Side-chain changes in a nanobody against a putative amidophosphoribosyltransferase

The target was a putative amidophosphoribosyltransferase from Endozoicomonas.

Target sequence: MTASLAEVLRQHYHQEIWPEAIIPVPLHRKRLQQRGYNQALLLAKALNRQLKDKKMVLDKKMVKRIRATEAQQQLKASERLKNIRGAFVCRETGYRHVAIVDDVVTTGETVSELSRVLKKQGVKTIDVWCLVRTPAI

Starting nanobody, numbered sequentially rather than by an antibody scheme: EVQLVESGGGLVQAGGSLRLSCAASGSSTSSGVRRWYRQAPGKQRELVASITSSGSADYVDSVKGRFTISRDNAENTLYLQMNSLKPEDTAVYYCWDFDYDDDDEPYWGQGTQVTVSS

The two are predicted to dock like this:
């Protein structure tokens, strides 16, 4: 499945400028401890291997997902999607063009909030790469 | 350890202004984002404004054009200039800091009360 996405991306970026960095959508630390893996990071690693000739940086540490308030710490996962504002913190970056990677995108609220945070750090162009885009229920 | 102390709250009539300050200690360099949150009676704490280390600011819609977040990195101080205050701005205002290279938990001040009378 990732090989098919890499081929689609090569067609999409034919004669276009590729991103400087690949940013997997982060999980909160406690969620990562429970699950043991981040599917977005696994996808980003596979794409970076298949697209290594493009010399993009896989930057898994530039962005963290946090629970910024005590109320957010008490929410269920579905409720956190409705309260996504402030869920991300980002390091200063020199990147101007990045790709956000997520395995499944539904309403796009997570990607939109991450994009807003990245733009405030100086990123000008943000692409979204995903395996599956499903309608919100 | 980071300790945050807010000041500048008080009672003000609608249409008035206040300037909040937040002094930070225990952090010699500010490499991350700083924020103001507020909590009105009976409501959840909500984001008001954020500012990056380079000074790029972001605001929630309800305060855009009225509030200005700023920071003085040399003095480790965060500010919130609040103009054209409305009764719905009544809340406890909290300073927020996050050390990107430390734990994943934010630091909070104790809060300063802002009361806007109609």
């Amino acid at each position: 499945m990732t090989a098919s996405l890499a081929e689609v991306l090569r067609q999409h970026y034919h004669q276009e400028i590729w991103p400087e960095a690949i940013i997997p959508v982060p999980l909160h630390r406690k969620r990562l401890q429970q699950r043991g893996y981040n599917q977005a990071l696994l996808l980003a690693k596979a794409l970076n291997r298949q697209l290594k000739d493009k010399k993009m940086v896989l930057d898994k540490k530039m962005v963290k997902r946090i629970r910024a308030t005590e109320a957010q710490q008490q929410l269920k996962a579905s409720e956190r999607l409705k309260n996504i504002r402030g869920a991300f913190v980002c390091r200063e970056t020199g990147y101007r063009h990045v790709a956000i990677v997520d395995d499944v995108v539904t309403t796009g609220e997570t990607v939109s909030e991450l994009s807003r945070v990245l733009k405030k750090q100086g990123v000008k162009t943000i692409d979204v790469w995903c395996l599956v885009r499903t309608p919100a229920i | 350890e980071v300790q945050l102390v807010e000041s500048g709250g008080g009672l003000v009539q609608a249409g008035g202004s206040l300037r909040l300050s937040c002094a930070a200690s225990g952090s010699s360099t500010s490499s991350g984002v700083r924020r103001w949150y507020r909590q009105a009676p009976g409501k959840q704490r909500e984001l008001v404004a954020s500012i990056t280390s380079s000074g790029s600011a972001d605001y929630v819609d309800s305060v855009k054009g009225r509030f200005t977040i700023s920071r003085d990195n040399a003095e480790n101080t965060l500010y919130l200039q609040m103009n054209s205050l409305k009764p719905e701005d009544t809340a406890v205002y909290y300073c927020w800091d996050f050390d990107y290279d430390d734990d994943d938990e934010p630091y909070w001040g104790q809060g300063t009360q802002v009361t806007v009378s109609s």

All structures and binding changes described here were predicted by computation, not observed in an experiment.

Trial 1. Against the starting design, which served as the first baseline, the Y59L and Y100S variant lost heavily on predicted affinity. Binder Y100, in CDR3, had rested against target K64, V89, C90 and R91 and hydrogen-bonded to the backbone of K61, M62 and V63. Binder Y59, in CDR2, had held target R85 through its main chain alone. The variant could not be placed reliably. Losing the ring at 100 seemed the likelier cause, although the changes were not separated.

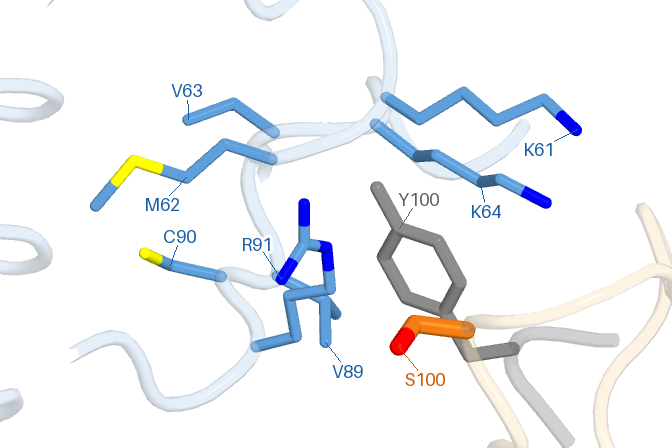
Y100S, with the old side chain in gray, the new one in orange and target K61, M62, V63, K64, V89, C90 and R91 in blue. Dashes in these pictures mark polar contacts in a single prediction; the text goes by what most predictions agree on, which may be fewer bonds.

Trial 2. The prediction for S54G was no real difference in affinity, and the baseline stood. This CDR2 position only grazed target E92, whether as serine or glycine. Elsewhere, binder Q44 left target A71 and binder D104 lost its salt bridge with target R29, which suggested that neither contact contributed much.

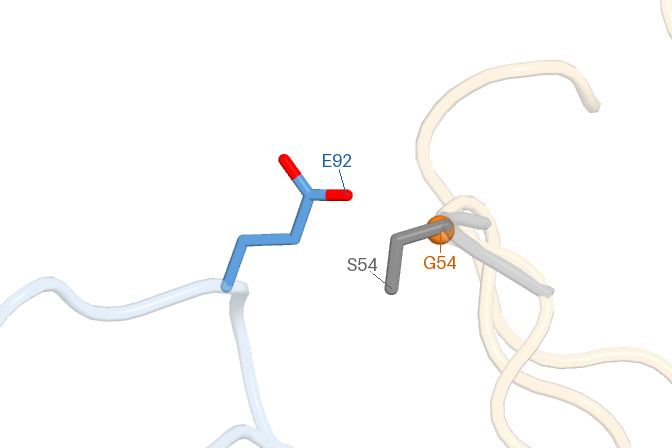
S54G beside target E92.

Trial 3. According to the structural model, T52G with D101G greatly decreased binding. Binder T52, in CDR2, had leaned on target K120 and Q121, while binder D101, in CDR3, had formed a salt bridge with target R91. No dependable complex emerged for the variant. Glycine both removes a side chain and loosens the backbone, so lost contacts or added flexibility in either loop could have been responsible.

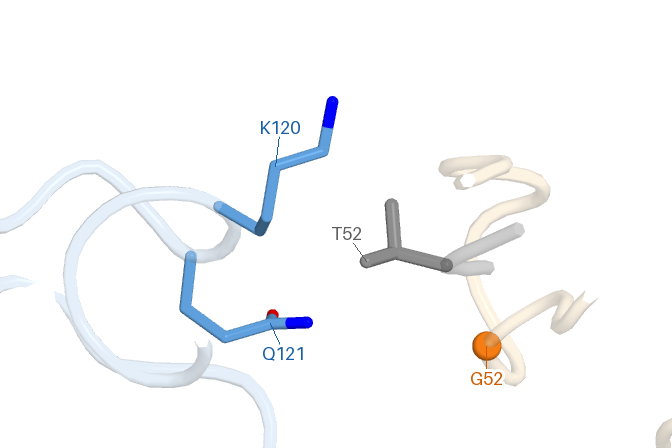
T52G near target K120 and Q121.

Trial 4. When Y100R was introduced into the baseline, predicted binding was severely weakened, and the model found no convincing bound arrangement. Arginine is long and can donate hydrogen bonds, but it lacks the aromatic ring that had lain against target V89 and C90. It would also bring a positive charge close to target K64 and R91, a plausible further penalty.

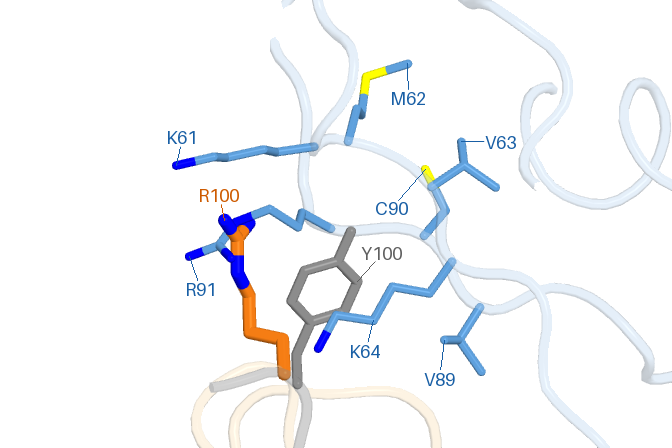
Y100R laid onto the earlier design's pose, with target K61 to K64 and V89 to R91.

Trial 5. Against the baseline, the Y100F variant won on predicted affinity and was carried forward. Phenylalanine kept the packing against target K64, V89, C90 and R91, but the hydrogen bonds to target K61 through K64 disappeared. So did the contacts of binder E105 with target Q73 and binder W108 with target T69. A gain despite these losses suggested that the ring was the useful part of tyrosine. A hydroxyl must shed water to enter an interface, and its new bonds may not have repaid that cost.

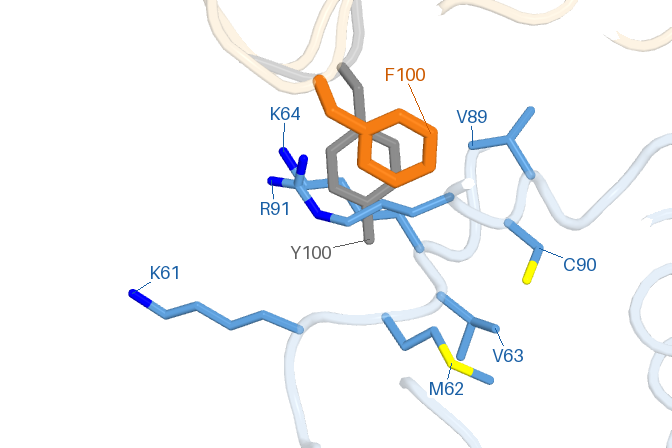
Y100F among target K61, M62, V63, K64, V89, C90 and R91.

Trial 6. For R35I, the computed result was a large loss in affinity. Binder R35, in CDR1, had lain against target G86 and hydrogen-bonded to the backbone of G86 and F88. Arginine suits exposed carbonyl oxygens because it carries several donors on a long arm. Isoleucine offers neither the reach nor the donors, which probably explained why the variant had no reliable placement.

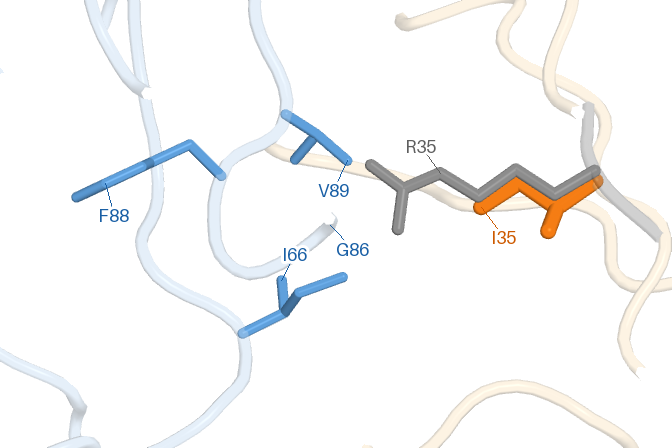
R35I overlaid on the earlier design's pose, near target I66, G86, F88 and V89.

Trial 7. According to the model, F100D sharply decreased binding. The ring that had rested on target K64, V89, C90 and R91 gave way to a short acid, and the bound geometry became uncertain. A negative charge might look attractive beside lysine and arginine, but their long hydrocarbon stems also make good packing surfaces. With both charges having fared badly at position 100, this patch appeared to favor an aromatic face.

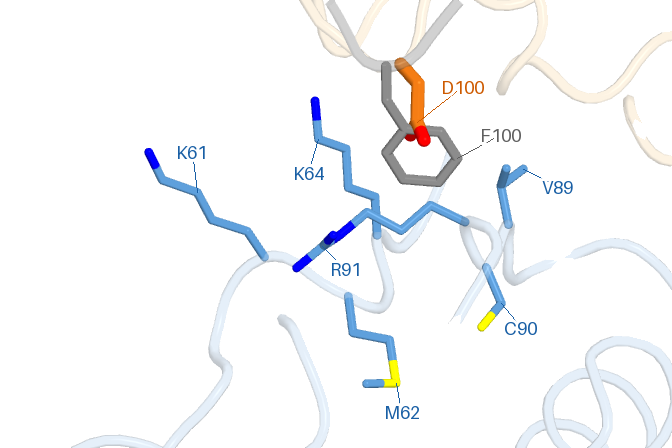
F100D with target K61, M62, K64, V89, C90 and R91.

Trial 8. When S53A and P106I were introduced together, predicted binding improved, and both joined the baseline. In CDR2, binder S53 had hydrogen-bonded to target E92, which alanine merely brushed. In CDR3, neither proline nor isoleucine at 106 made lasting contact. Elsewhere, binder V33 gained packing against target V89 and binder D104 against target K64, while binder T52 drew away from target K120. The loops may have settled differently, but the contacts did not reveal which change helped.

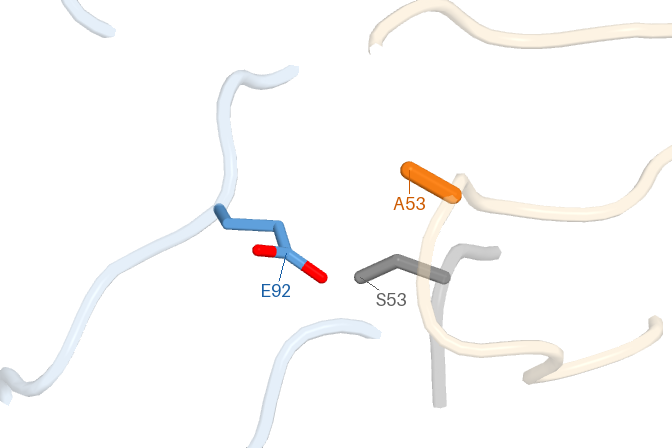
S53A beside target E92.

Trial 9. Against this baseline, the variant with A53S and F100Y lost on predicted affinity. The restored serine only skimmed target E92. The tyrosine kept the ring's packing and added hydrogen bonds to the backbone of target C90 and R91. Binder T52 regained target K120 and binder W96 bonded to the backbone of target A68, while binder V33 lost target V89. The result agreed with the preference for phenylalanine in trial 5, though A53S may have shared the blame.

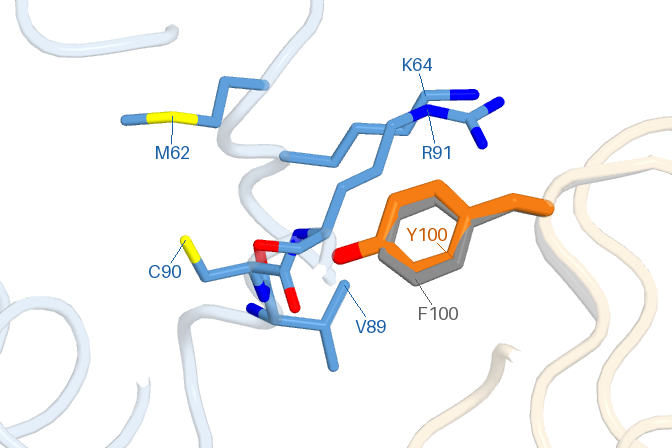
F100Y among target M62, K64, V89, C90 and R91.

Trial 10. The forecast for R35K with Y59S was a steep fall in affinity, with no trustworthy structure for the complex. Lysine preserved the charge at binder position 35, but its single amino group may have been unable to span the backbone of target G86 and F88 as arginine had. Binder Y59 had reached target R85 through its main chain, which serine retains. Suspicion therefore fell mainly on R35K, without proof.

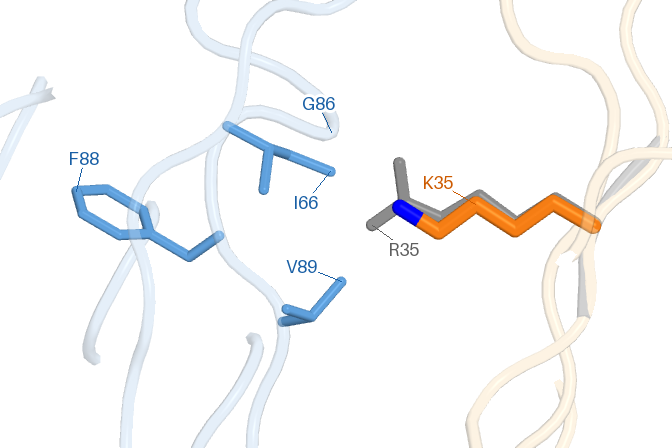
R35K superimposed on the earlier design's pose, with target I66, G86, F88 and V89.

Trial 11. In the structural model, F98L with D104E decreased binding by a wide margin. Both positions lay in CDR3, where binder F98 had covered target I66 and V89, and binder D104 had packed against target K64 and formed a salt bridge with it. These changes look conservative, yet leucine replaces a flat ring with a smaller branched group, and glutamate pushes the charge farther out. Either could have disturbed the fit, and the variant's position was too uncertain to tell.

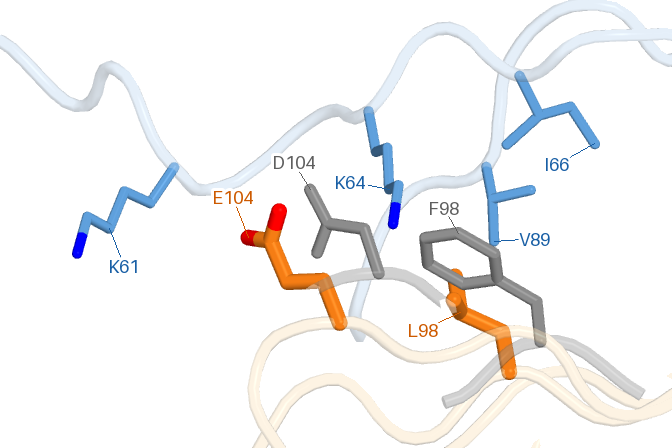
F98L and D104E near target K61, K64, I66 and V89.

Trial 12. When V33I was introduced, predicted binding was left essentially unchanged, so valine stayed. Both side chains at this CDR1 position rested on target V89. Binder W96 and I106 picked up contacts with target A68, but these brought no clear benefit. The site apparently had room for an extra carbon without rewarding it.

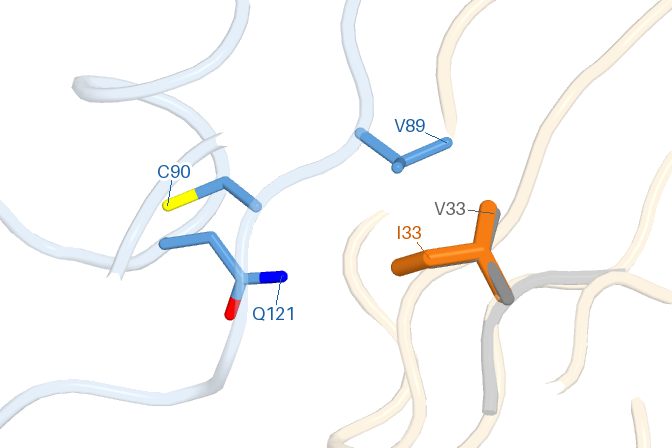
V33I with target V89, C90 and Q121.

Trial 13. Against the baseline, the S54Y and D104E variant lost on computed affinity. Binder S54 had bonded to target E92 through its main chain, whereas tyrosine packed against target E92 and Q121 and bonded to the backbone of K120 and Q121. Binder E104 kept the packing and salt bridge with target K64, and binder W96 and I106 gained contacts with target A68. This richer interface did not explain the loss. Because E104 permitted a defined complex here, however, F98L became the stronger suspect in trial 11.

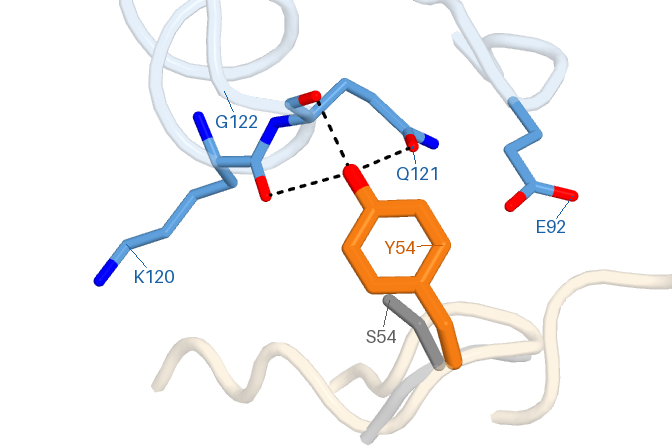
S54Y near target E92, K120, Q121 and G122.

Trial 14. The model's read on Y59K was no appreciable difference in affinity, and the change was not kept. The hydrogen bond from the binder's main chain to target R85 survived the swap of an aromatic side chain for a charged one. That tolerance supported the inference that positions 100 and 35 had driven the losses in trials 1 and 10.

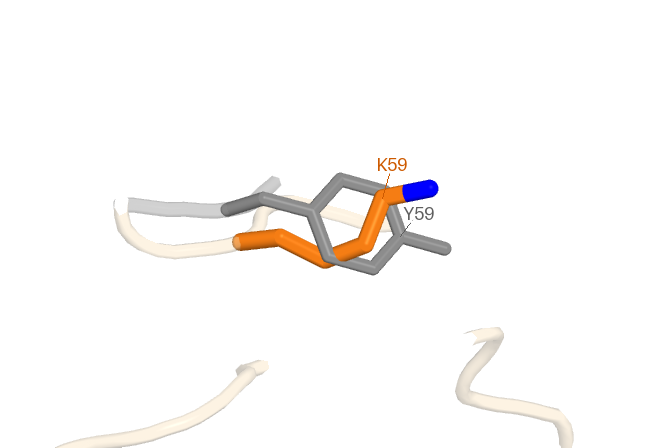
Y59K, with no target residue close enough to be drawn.

Trial 15. According to the structural model, T52S increased binding, and it entered the baseline. Threonine had leaned on target Q121, whereas serine hydrogen-bonded to target E92. The backbone of binder A53 also bonded to E92, and binder W96 gained packing and a hydrogen bond at target A68, while binder A57 lost its backbone bond to target K120. Removing the methyl group may have freed the hydroxyl to turn toward the carboxylate and let CDR2 gather around it.

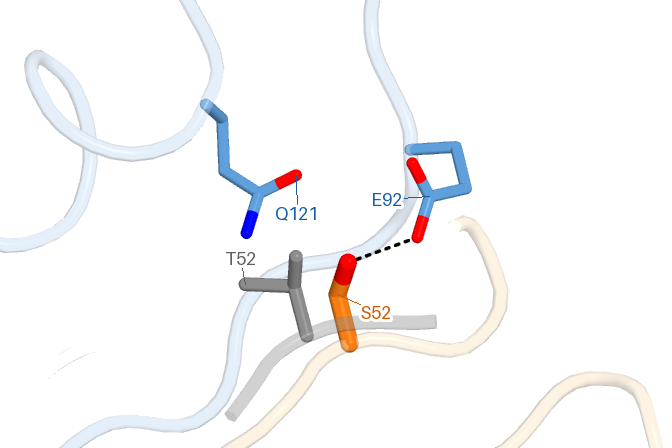
T52S with target E92 and Q121.

Trial 16. When T29S was introduced into the new baseline, modelled binding stayed about the same, and threonine was retained. Neither residue at this CDR1 position made persistent contact with the target. The same substitution that had helped at binder position 52 presumably had nothing to act on here.

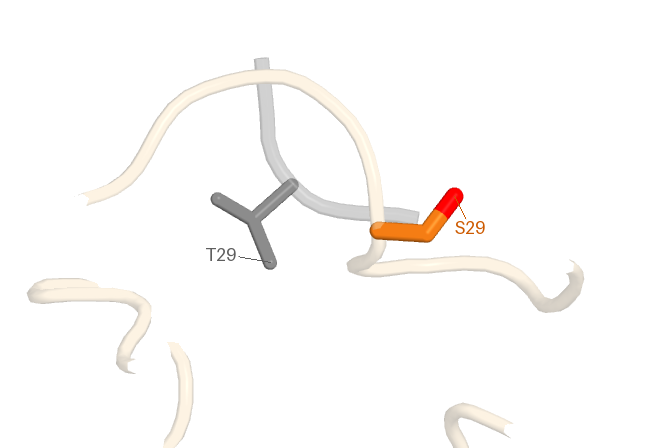
T29S, with no target residue near enough to appear.

Trial 17. Against the baseline, the F98S variant lost badly on predicted affinity, and no credible bound structure was found. A small polar serine could hardly cover the hydrophobic surface of target I66 and V89 as the ring had. Made alone, this change gave direct evidence that binder F98 mattered in the model, as trial 11 had suggested.

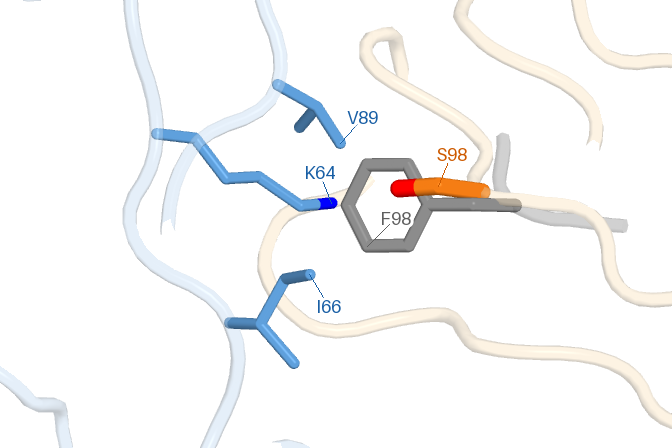
F98S near target K64, I66 and V89.

Trial 18. For D101N, the prediction was no real change in affinity, and the baseline stood. Binder D101 had formed a salt bridge with target R91 at the start, but by now it made only glancing contact, as did asparagine. Its charge appeared dispensable in this setting.

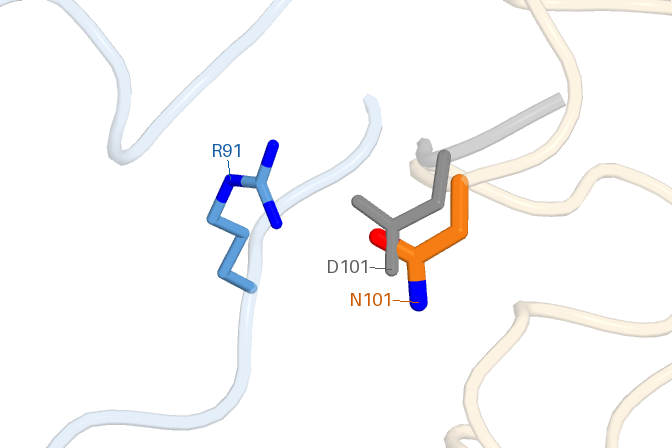
D101N beside target R91.

The best design carried T52S, S53A, Y100F and P106I. It was predicted to bind far better than the starting nanobody, with moderate confidence in the modelled interface.

Final sequence: EVQLVESGGGLVQAGGSLRLSCAASGSSTSSGVRRWYRQAPGKQRELVASISASGSADYVDSVKGRFTISRDNAENTLYLQMNSLKPEDTAVYYCWDFDFDDDDEIYWGQGTQVTVSS

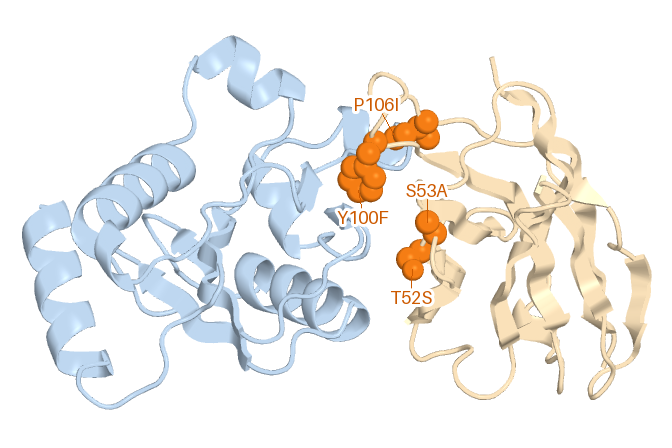
The whole final complex, with the target in pale blue, the binder in pale orange and the side chains that differ from the start as orange spheres.

The predictions favored a binder with two aromatic rings in CDR3: F98 over target I66 and V89, and F100 against target K64, V89, C90 and R91. Phenylalanine outperformed tyrosine at 100, even though it made fewer hydrogen bonds. They also favored arginine at binder position 35, reaching the backbone of target G86 and F88, and a small hydroxyl side chain at 52, which joined binder A53 and S54 in bonding to target E92. Alanine at 53 and isoleucine at 106 were supported only as a pair.

Around this core, the final model placed binder D58 in salt bridges with target R85 and R116, binder W96 on target I66 and A68, and binder Y37 and W108 on target T69, though none of these was varied. Binder D104 paired with target K64 but was never changed alone. The binder changes T29S, V33I, S54G, Y59K and D101N were tolerated without predicted gain.

The predictions argued against arginine or aspartate at binder position 100, serine at 98 and isoleucine at 35. Paired changes gave weaker grounds for avoiding serine at 100, leucine at 98, lysine at 35, tyrosine at 54, glutamate at 104 and glycine at 52 or 101. Overall, they favored preserving the aromatic packing and the arginine's backbone contacts, then making small adjustments near target E92.